Interviewer: The target is inosine-5'-monophosphate dehydrogenase, possibly a single domain of it, with this sequence: MKKERKTARQILSDKPRAVIAVGPDDSVLAALALMADKDISTVLVMQGDRLAGIVSQRDYARKVELAGRNAGETRIREIMTTLVVCVSPEHTCEQCLALMHARRIRHLPVLESDRVVGVLSSHDVLEELFREDEHLIRDLEHDMLNLTIDTGGCY

The starting minibinder is: MLEELHRLMKRRYPNAVLNFMPGEIDRALNYPDLDKPRPLRRSELTPEERRVYDETQRAFDEILQ

Modelled complex:
């Protein structure tokens, strides 16, 4: 029997943060400026309160800079990721982590009734899991400090 | 499978956004018209789209079990 684990709703409630987003018809340059201002590398793309996609500095590097395009003249809809795995507020931390691992993603938008209510990072989910397992956290701190999402298990 | 679903949806809606939520069996999240965004419900899928949608949901259920 598992302990009651926090859900996406509970994690977001413990760490209230404004959702940082751009529109699909904003320029890529505007997204870069927002990322720099907020010191983040990924923002949601929203049409009203609905999720239209995700865009990252990696998208800029690959789809704009390396493609020889101009960030000020390229719209976000032209480079954004439009296939997005999301969770509900009722998904647990363990479920969120399993999705992140299986799909190799670092952010999960949280949708309720088709509206964005928040975003979970892999850091948010891992912090909650380690807090709920204090004994495991102490053992990991002694044995391994560089857990990575892309590598095999650590103890 | 998720990528296959996205590809199938884009045949009918070239600008489709697929916001996939594991466990929400009664609808697919899709905005076939970004000017009037709405989720596309499972009942609005073609038989081929629905079959791939259901297979995708089952695969994600295994990830989440």

Designer: All the structures and binding effects we discuss are computed predictions, not measurements.

Interviewer: The first trial makes the binder swaps N19S, F20Y, L29F and F60L. What happens?

Designer: It ranks far lower than the starting design. In the original, the binder's F20 pairs its backbone with the target's V84 and C86, while N19 hydrogen-bonds to the backbone of target L51. Binder F60, in the second helix, rests against target V85, L99 and R103, and L29 has no lasting contact. The variant has no reliable placement on the target, and the blame can't be assigned to one swap.

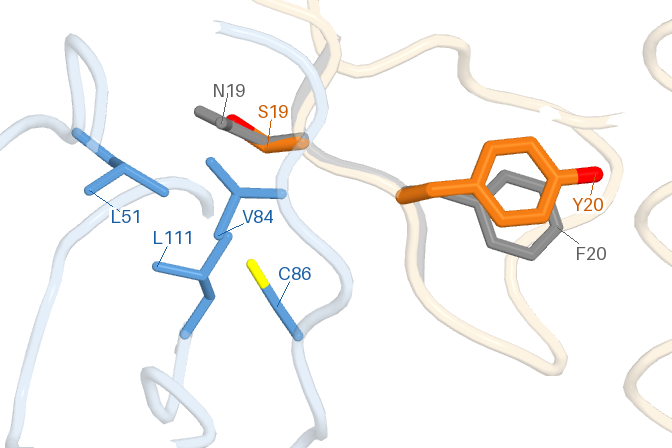
Binder swaps N19S and F20Y near target L51, V84, C86 and L111, with old side chains gray, new ones orange and target residues blue. The close-ups each come from a single predicted structure, whose polar contacts are dashed; some don't hold up in repeat predictions, and the text doesn't count them.

Interviewer: What about P22W with I63V?

Designer: That pair is predicted to impair binding greatly. The binder's loop residue P22 lies against target L99 and hydrogen-bonds through its backbone to target H91, while its helical I63 meets target A98 and A102. Tryptophan may crowd the first site, or valine may fall short of the second, but no convincing complex emerges to check.

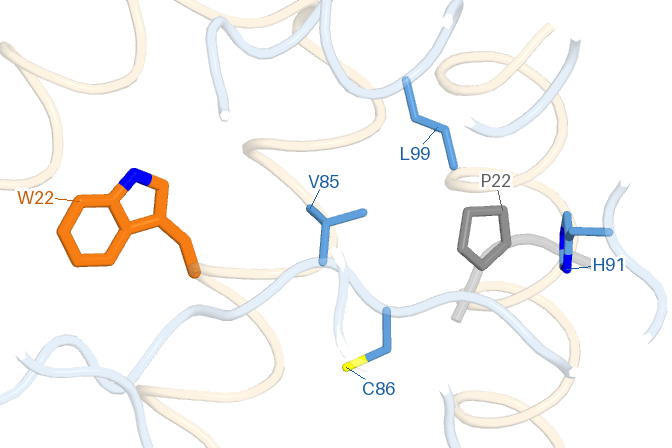
P22W, laid onto the earlier design's pose, near target V85, C86, H91 and L99.

Interviewer: And M21L with P37I?

Designer: Again the design ranks far lower, with its position uncertain. The binder's M21 reaches from a loop to target V87, S88 and L111, whereas P37 only grazes target Q47 and R50. Branched leucine may fit less well than flexible methionine, though removing a proline could also reshape its loop.

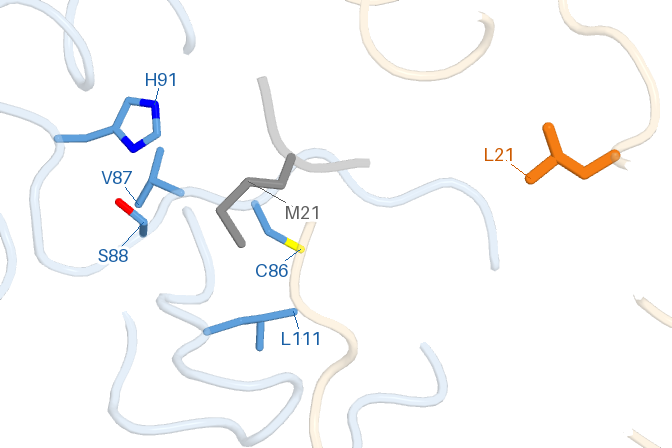
M21L, laid onto the earlier design's pose, near target C86, V87, S88, H91 and L111.

Interviewer: Next come H6G, F20E, M21I and R38K.

Designer: They are predicted to impair binding severely, and no dependable pose remains. The binder's H6 hydrogen-bonds to target T82 and leans on L83; glycine removes that side chain and tends to loosen helices. Glutamate puts a charge in the binder's pairing strand, and isoleucine branches its position 21. R38 has no regular target partner. Several of these could be harmful.

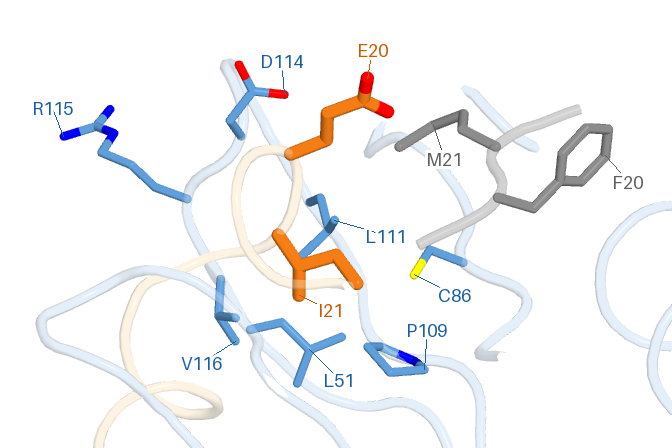
M21I and F20E, laid onto the earlier design's pose, near target L51, C86, L111 and D114.

Interviewer: What does N30F do on its own?

Designer: It ranks higher and becomes the current lead. Neither side chain, in the binder's second strand, keeps in contact with the target, although the backbone of binder P37 gains a hydrogen bond to target R50. Phenylalanine suits strands and may steady the fold, but that is an inference.

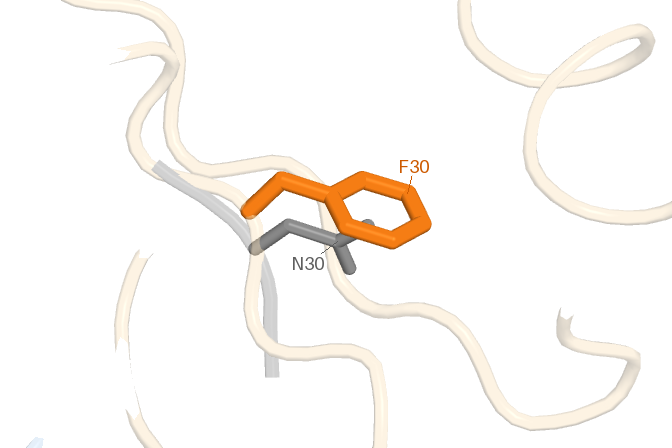
N30F, with no target residue close enough to draw.

Interviewer: How do V17L, L18E, N19W and F20L fare together?

Designer: They rank far below the current lead. These rewrite the binder's first strand, where V17 touches target A52 and T82, N19 meets target L51, and L18 and F20 pair with the backbone of target T82, V84 and C86. The variant finds no trustworthy pose. Backbone bonds plausibly still need side chains that fit around them.

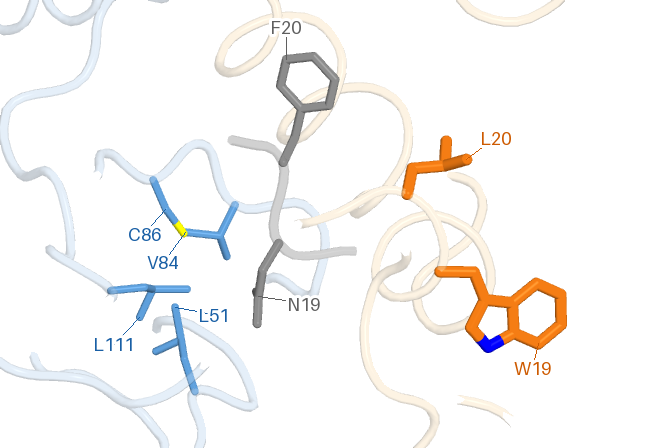
N19W and F20L, laid onto the earlier design's pose, near target L51, V84, C86 and L111.

Interviewer: What about just L29I?

Designer: It ranks about level, so it isn't kept. Leucine and isoleucine are hydrophobic and equal in size, and from the binder's second strand both merely brush target L111 and D114.

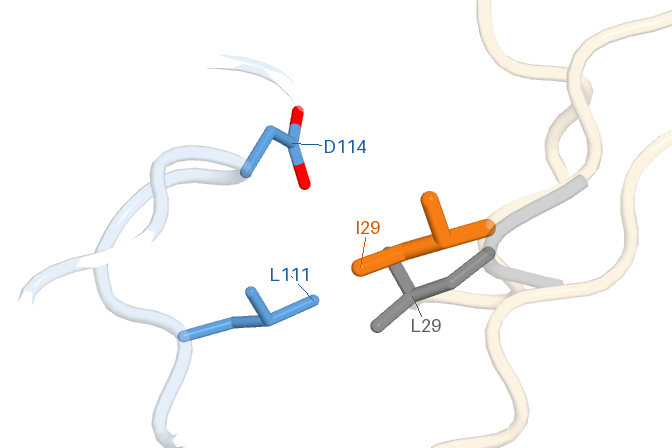
L29I near target L111 and D114.

Interviewer: And P39A?

Designer: Predicted binding is essentially unchanged, and the current lead stays. The binder's loop proline rests on target D114, which the smaller alanine hardly reaches. Hydrogen bonds from binder Y31 to target D114 and from binder P37 to target R50 also disappear, so neither seems essential.

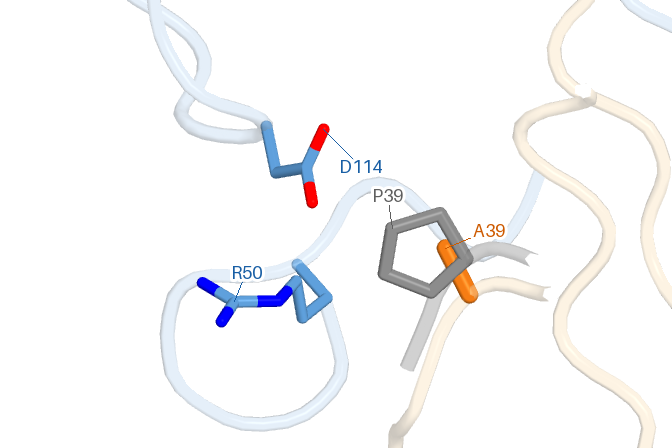
P39A near target R50 and D114.

Interviewer: The next trial combines L5F, H6F, A28V and P39R.

Designer: This set is predicted to improve binding, and all four swaps carry forward. The binder's R39 forms a salt bridge with target D114, a charge pairing that proline can't offer. Binder F6 still lies against target T82 and L83, without histidine's hydrogen bond. Positions 5 and 28 make no sustained contact before or after. The gain comes despite lost hydrogen bonds from binder P22 to target H91 and binder Y31 to target D114, and no single swap can claim it.

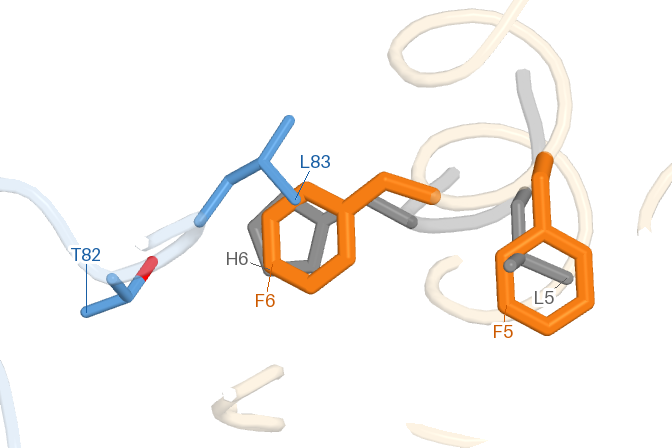
H6F and L5F near target T82 and L83.

Interviewer: What if that new phenylalanine becomes tyrosine, F6Y?

Designer: The ranking hardly moves, and F6 stays. Tyrosine keeps the contacts with target T82 and L83 and restores a hydrogen bond to T82. That bond apparently adds little, perhaps because water serves the threonine just as well.

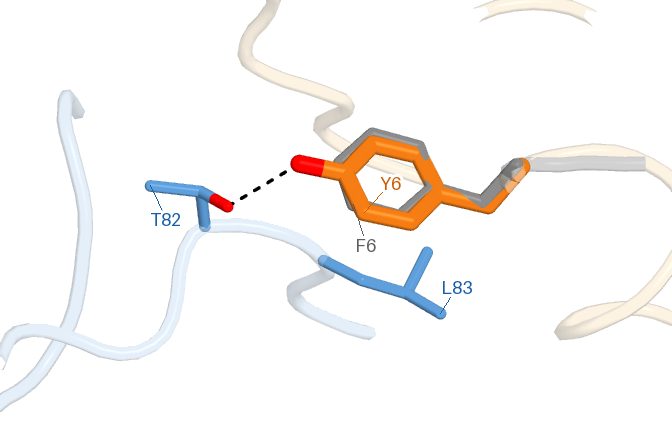
F6Y near target T82 and L83.

Interviewer: How about F20M, Y31F, L34F and L64Q?

Designer: A large drop in rank follows. The binder's M20 preserves the strand pairing, and F31 still meets target R50. Its F34 keeps target Q47 and A52 but trades target P24 for R77 and M80. Binder Q64 hydrogen-bonds to the backbone of target Q95 yet gives up leucine's contact with L99, and binder R27 loses its salt bridge to target D114. Poorer hydrophobic fit may contribute, though the swaps can't be separated.

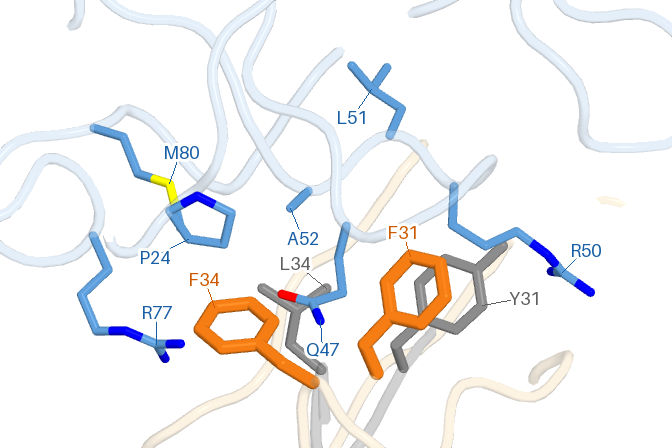
L34F and Y31F near target P24, Q47, R50, A52, R77 and M80.

Interviewer: What does L18M do?

Designer: It leaves predicted binding much the same and isn't adopted. Like leucine, methionine pairs its backbone with target T82 and V84 and lies against L83. This strand position seems to accept either hydrophobic side chain.

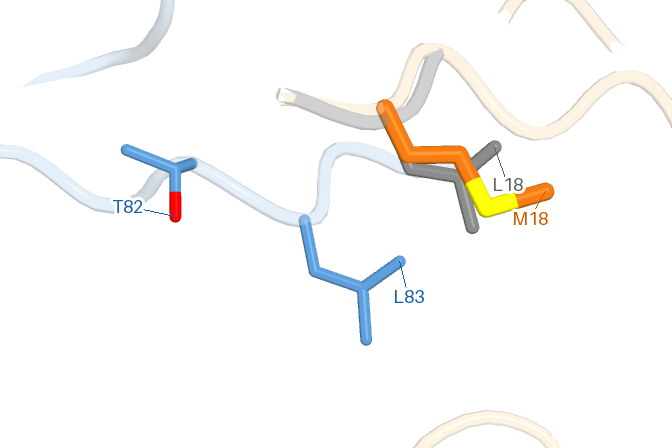
L18M near target T82 and L83.

Interviewer: And E3A with L64S?

Designer: They rank lower. Alanine removes the salt bridge from the binder's first helix to target R103. Serine, near the end of its second helix, still touches target Q95 but no longer L99. Salt bridges from binder R27 to target D114 and binder D35 to target R77 go too. Either swap could be responsible.

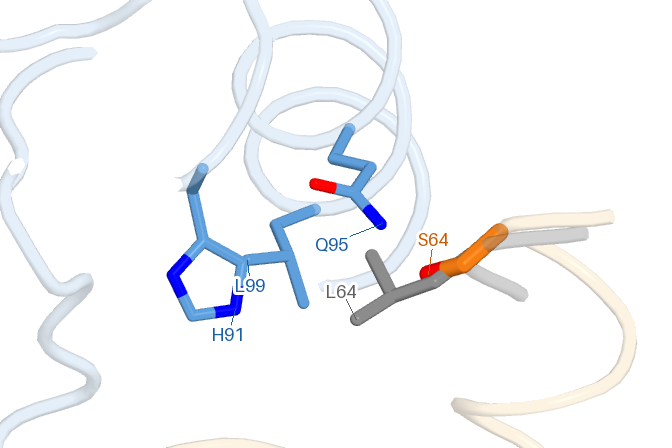
L64S near target H91, Q95 and L99.

Interviewer: Then there are E3Q, P22G, L29F and R39L.

Designer: Together they are predicted to impair binding greatly. Neutral side chains at binder positions 3 and 39 give up the salt bridges to target R103 and D114, although leucine still touches D114. Binder G22 loses proline's contact with target L99 and probably loosens the loop, while F29 has no stable target contact. Binder L64 gains contacts with target H91 and Q95, evidently too little to compensate.

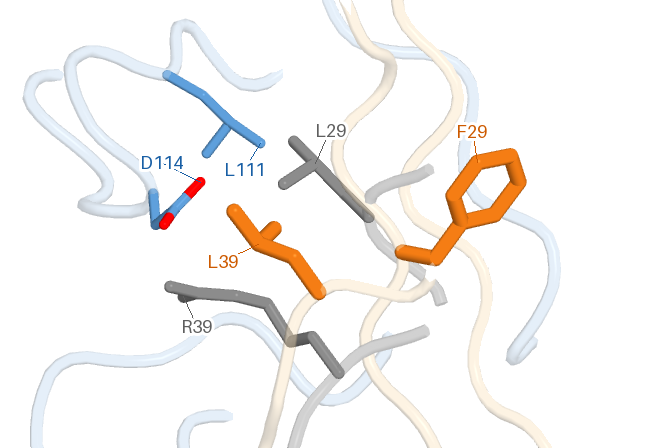
R39L and L29F near target L111 and D114.

Interviewer: What about A16Q alone?

Designer: It ranks far lower. Both residues, in the loop just before the binder's first strand, scarcely touch target T82, so the contacts don't explain it. The binder's own fold may need something small there.

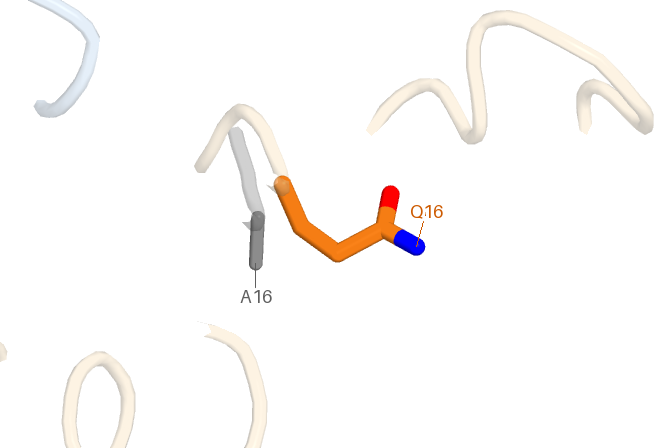
A16Q, with no target residue close enough to draw.

Interviewer: And E3S?

Designer: It ranks about even, and E3 stays. Serine only skims target L83 and R103, so the salt bridge to R103 is lost, as is the one from binder D35 to target R77. Both look dispensable. That suggests L64S mattered more in the earlier pair with E3A, though alanine and serine needn't behave alike.

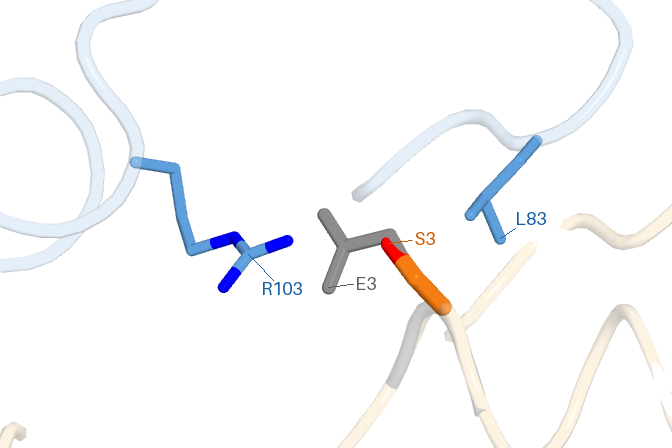
E3S near target L83 and R103.

Interviewer: What happens with I25P and L29I together?

Designer: The pair ranks higher and gives us a new current lead. The binder's I29 now sits against target D114, while R39 packs less closely there. Loop position 25 stays off the target, but nearby binder P22 gains contact with target V85 and recovers its hydrogen bond to H91. Binder L64 adds a backbone hydrogen bond to target Q95. Since L29I alone was neutral in an earlier design, the new proline may help by stiffening the loop, but it is never tried alone.

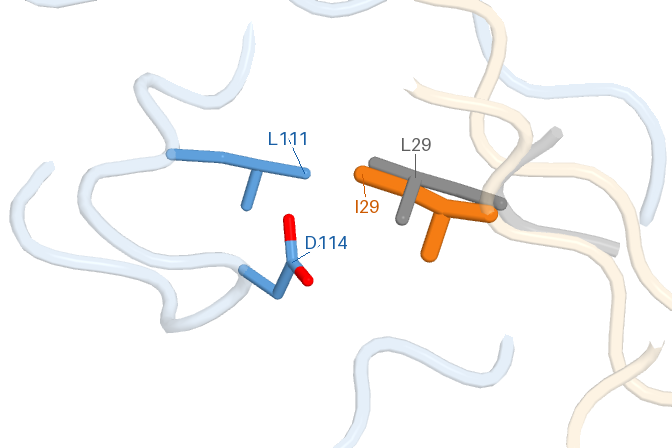
L29I near target L111 and D114.

Interviewer: What about F20L by itself?

Designer: That swap is predicted to impair binding. The strand pairing with target V84 and C86 survives, but the backbones of binder L34 and K36 lose hydrogen bonds to target R50. The phenyl ring may support the binder's shape in a way leucine can't. That would fit the tyrosine, glutamate and methionine variants also ranking lower, though each came with other swaps.

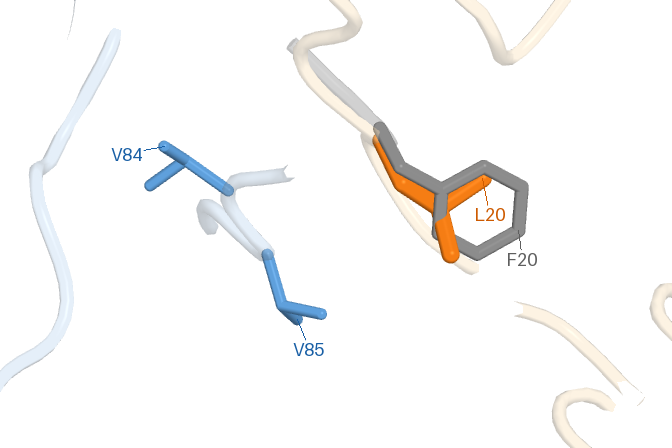
F20L near target V84 and V85.

Interviewer: And L2I, F6I, P22F and R27E?

Designer: They rank far lower. The binder's I2 keeps its contacts with target L83 and R103, and F22 keeps those with target V85, H91 and L99. Binder I6 retains target L83 but loses T82. Reversing the charge at binder position 27 removes its salt bridge to target D114 and may repel that aspartate. Elsewhere, binder D35 trades target R77 for Q47, and binder I63 loses target L99. The charge reversal is a plausible cause, but it isn't isolated.

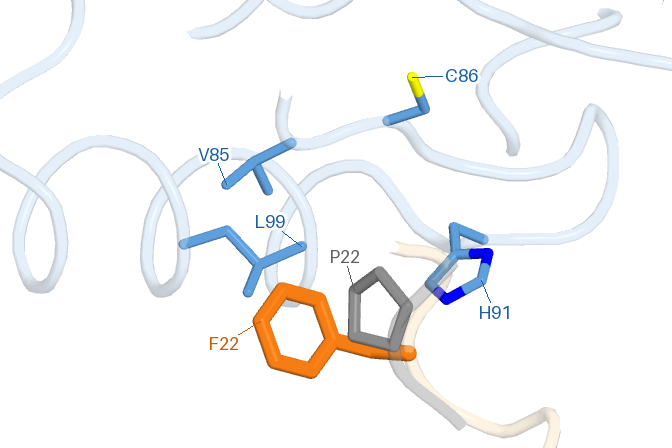
P22F near target V85, C86, H91 and L99.

Interviewer: Which design is best overall?

Designer: The one carrying L5F, H6F, I25P, A28V, L29I, N30F and P39R. It ranks far higher than the start, and its predicted interface is confident. Its sequence is: MLEEFFRLMKRRYPNAVLNFMPGEPDRVIFYPDLDKPRRLRRSELTPEERRVYDETQRAFDEILQ

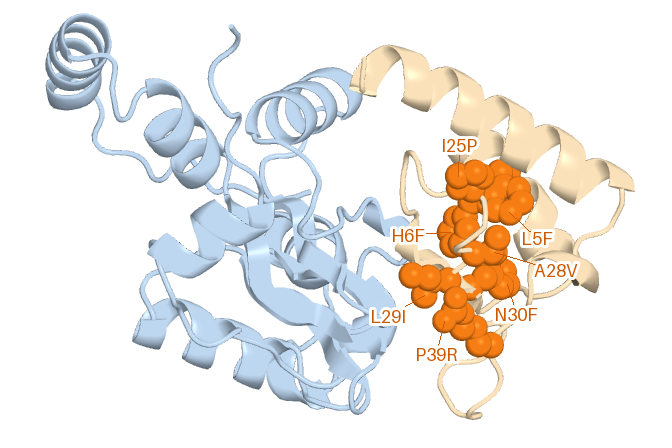
The whole final complex, with the target pale blue, the binder pale orange and side chains that differ from the start as orange spheres.

Interviewer: So what does this target want from a binder?

Designer: The predictions favor a binder strand whose positions 18 and 20 pair with the backbone of target T82, V84 and C86. They favor leucine or methionine at 18 and phenylalanine at 20, with V17, N19, M21 and P22 retained around them. From the binder's helices, an aromatic ring at 6 suits target T82 and L83, while hydrophobic F60, I63 and L64 cover the target helix around L99. Arginines at binder 27 and 39 complement target D114, and the backbone at binder 34 and 36 engages target R50. The salt bridge from binder E3 and a hydrogen bond from position 6 appear optional.

Residues off the interface matter too: the predictions favor F30 and A16 in the binder, and possibly P25. They argue against glutamine at 16 and leucine at 20. Less certainly, because the swaps came in groups, they disfavor a polar residue at 64, an acid at 27, replacing M21 or P22, and rewriting the pairing strand wholesale.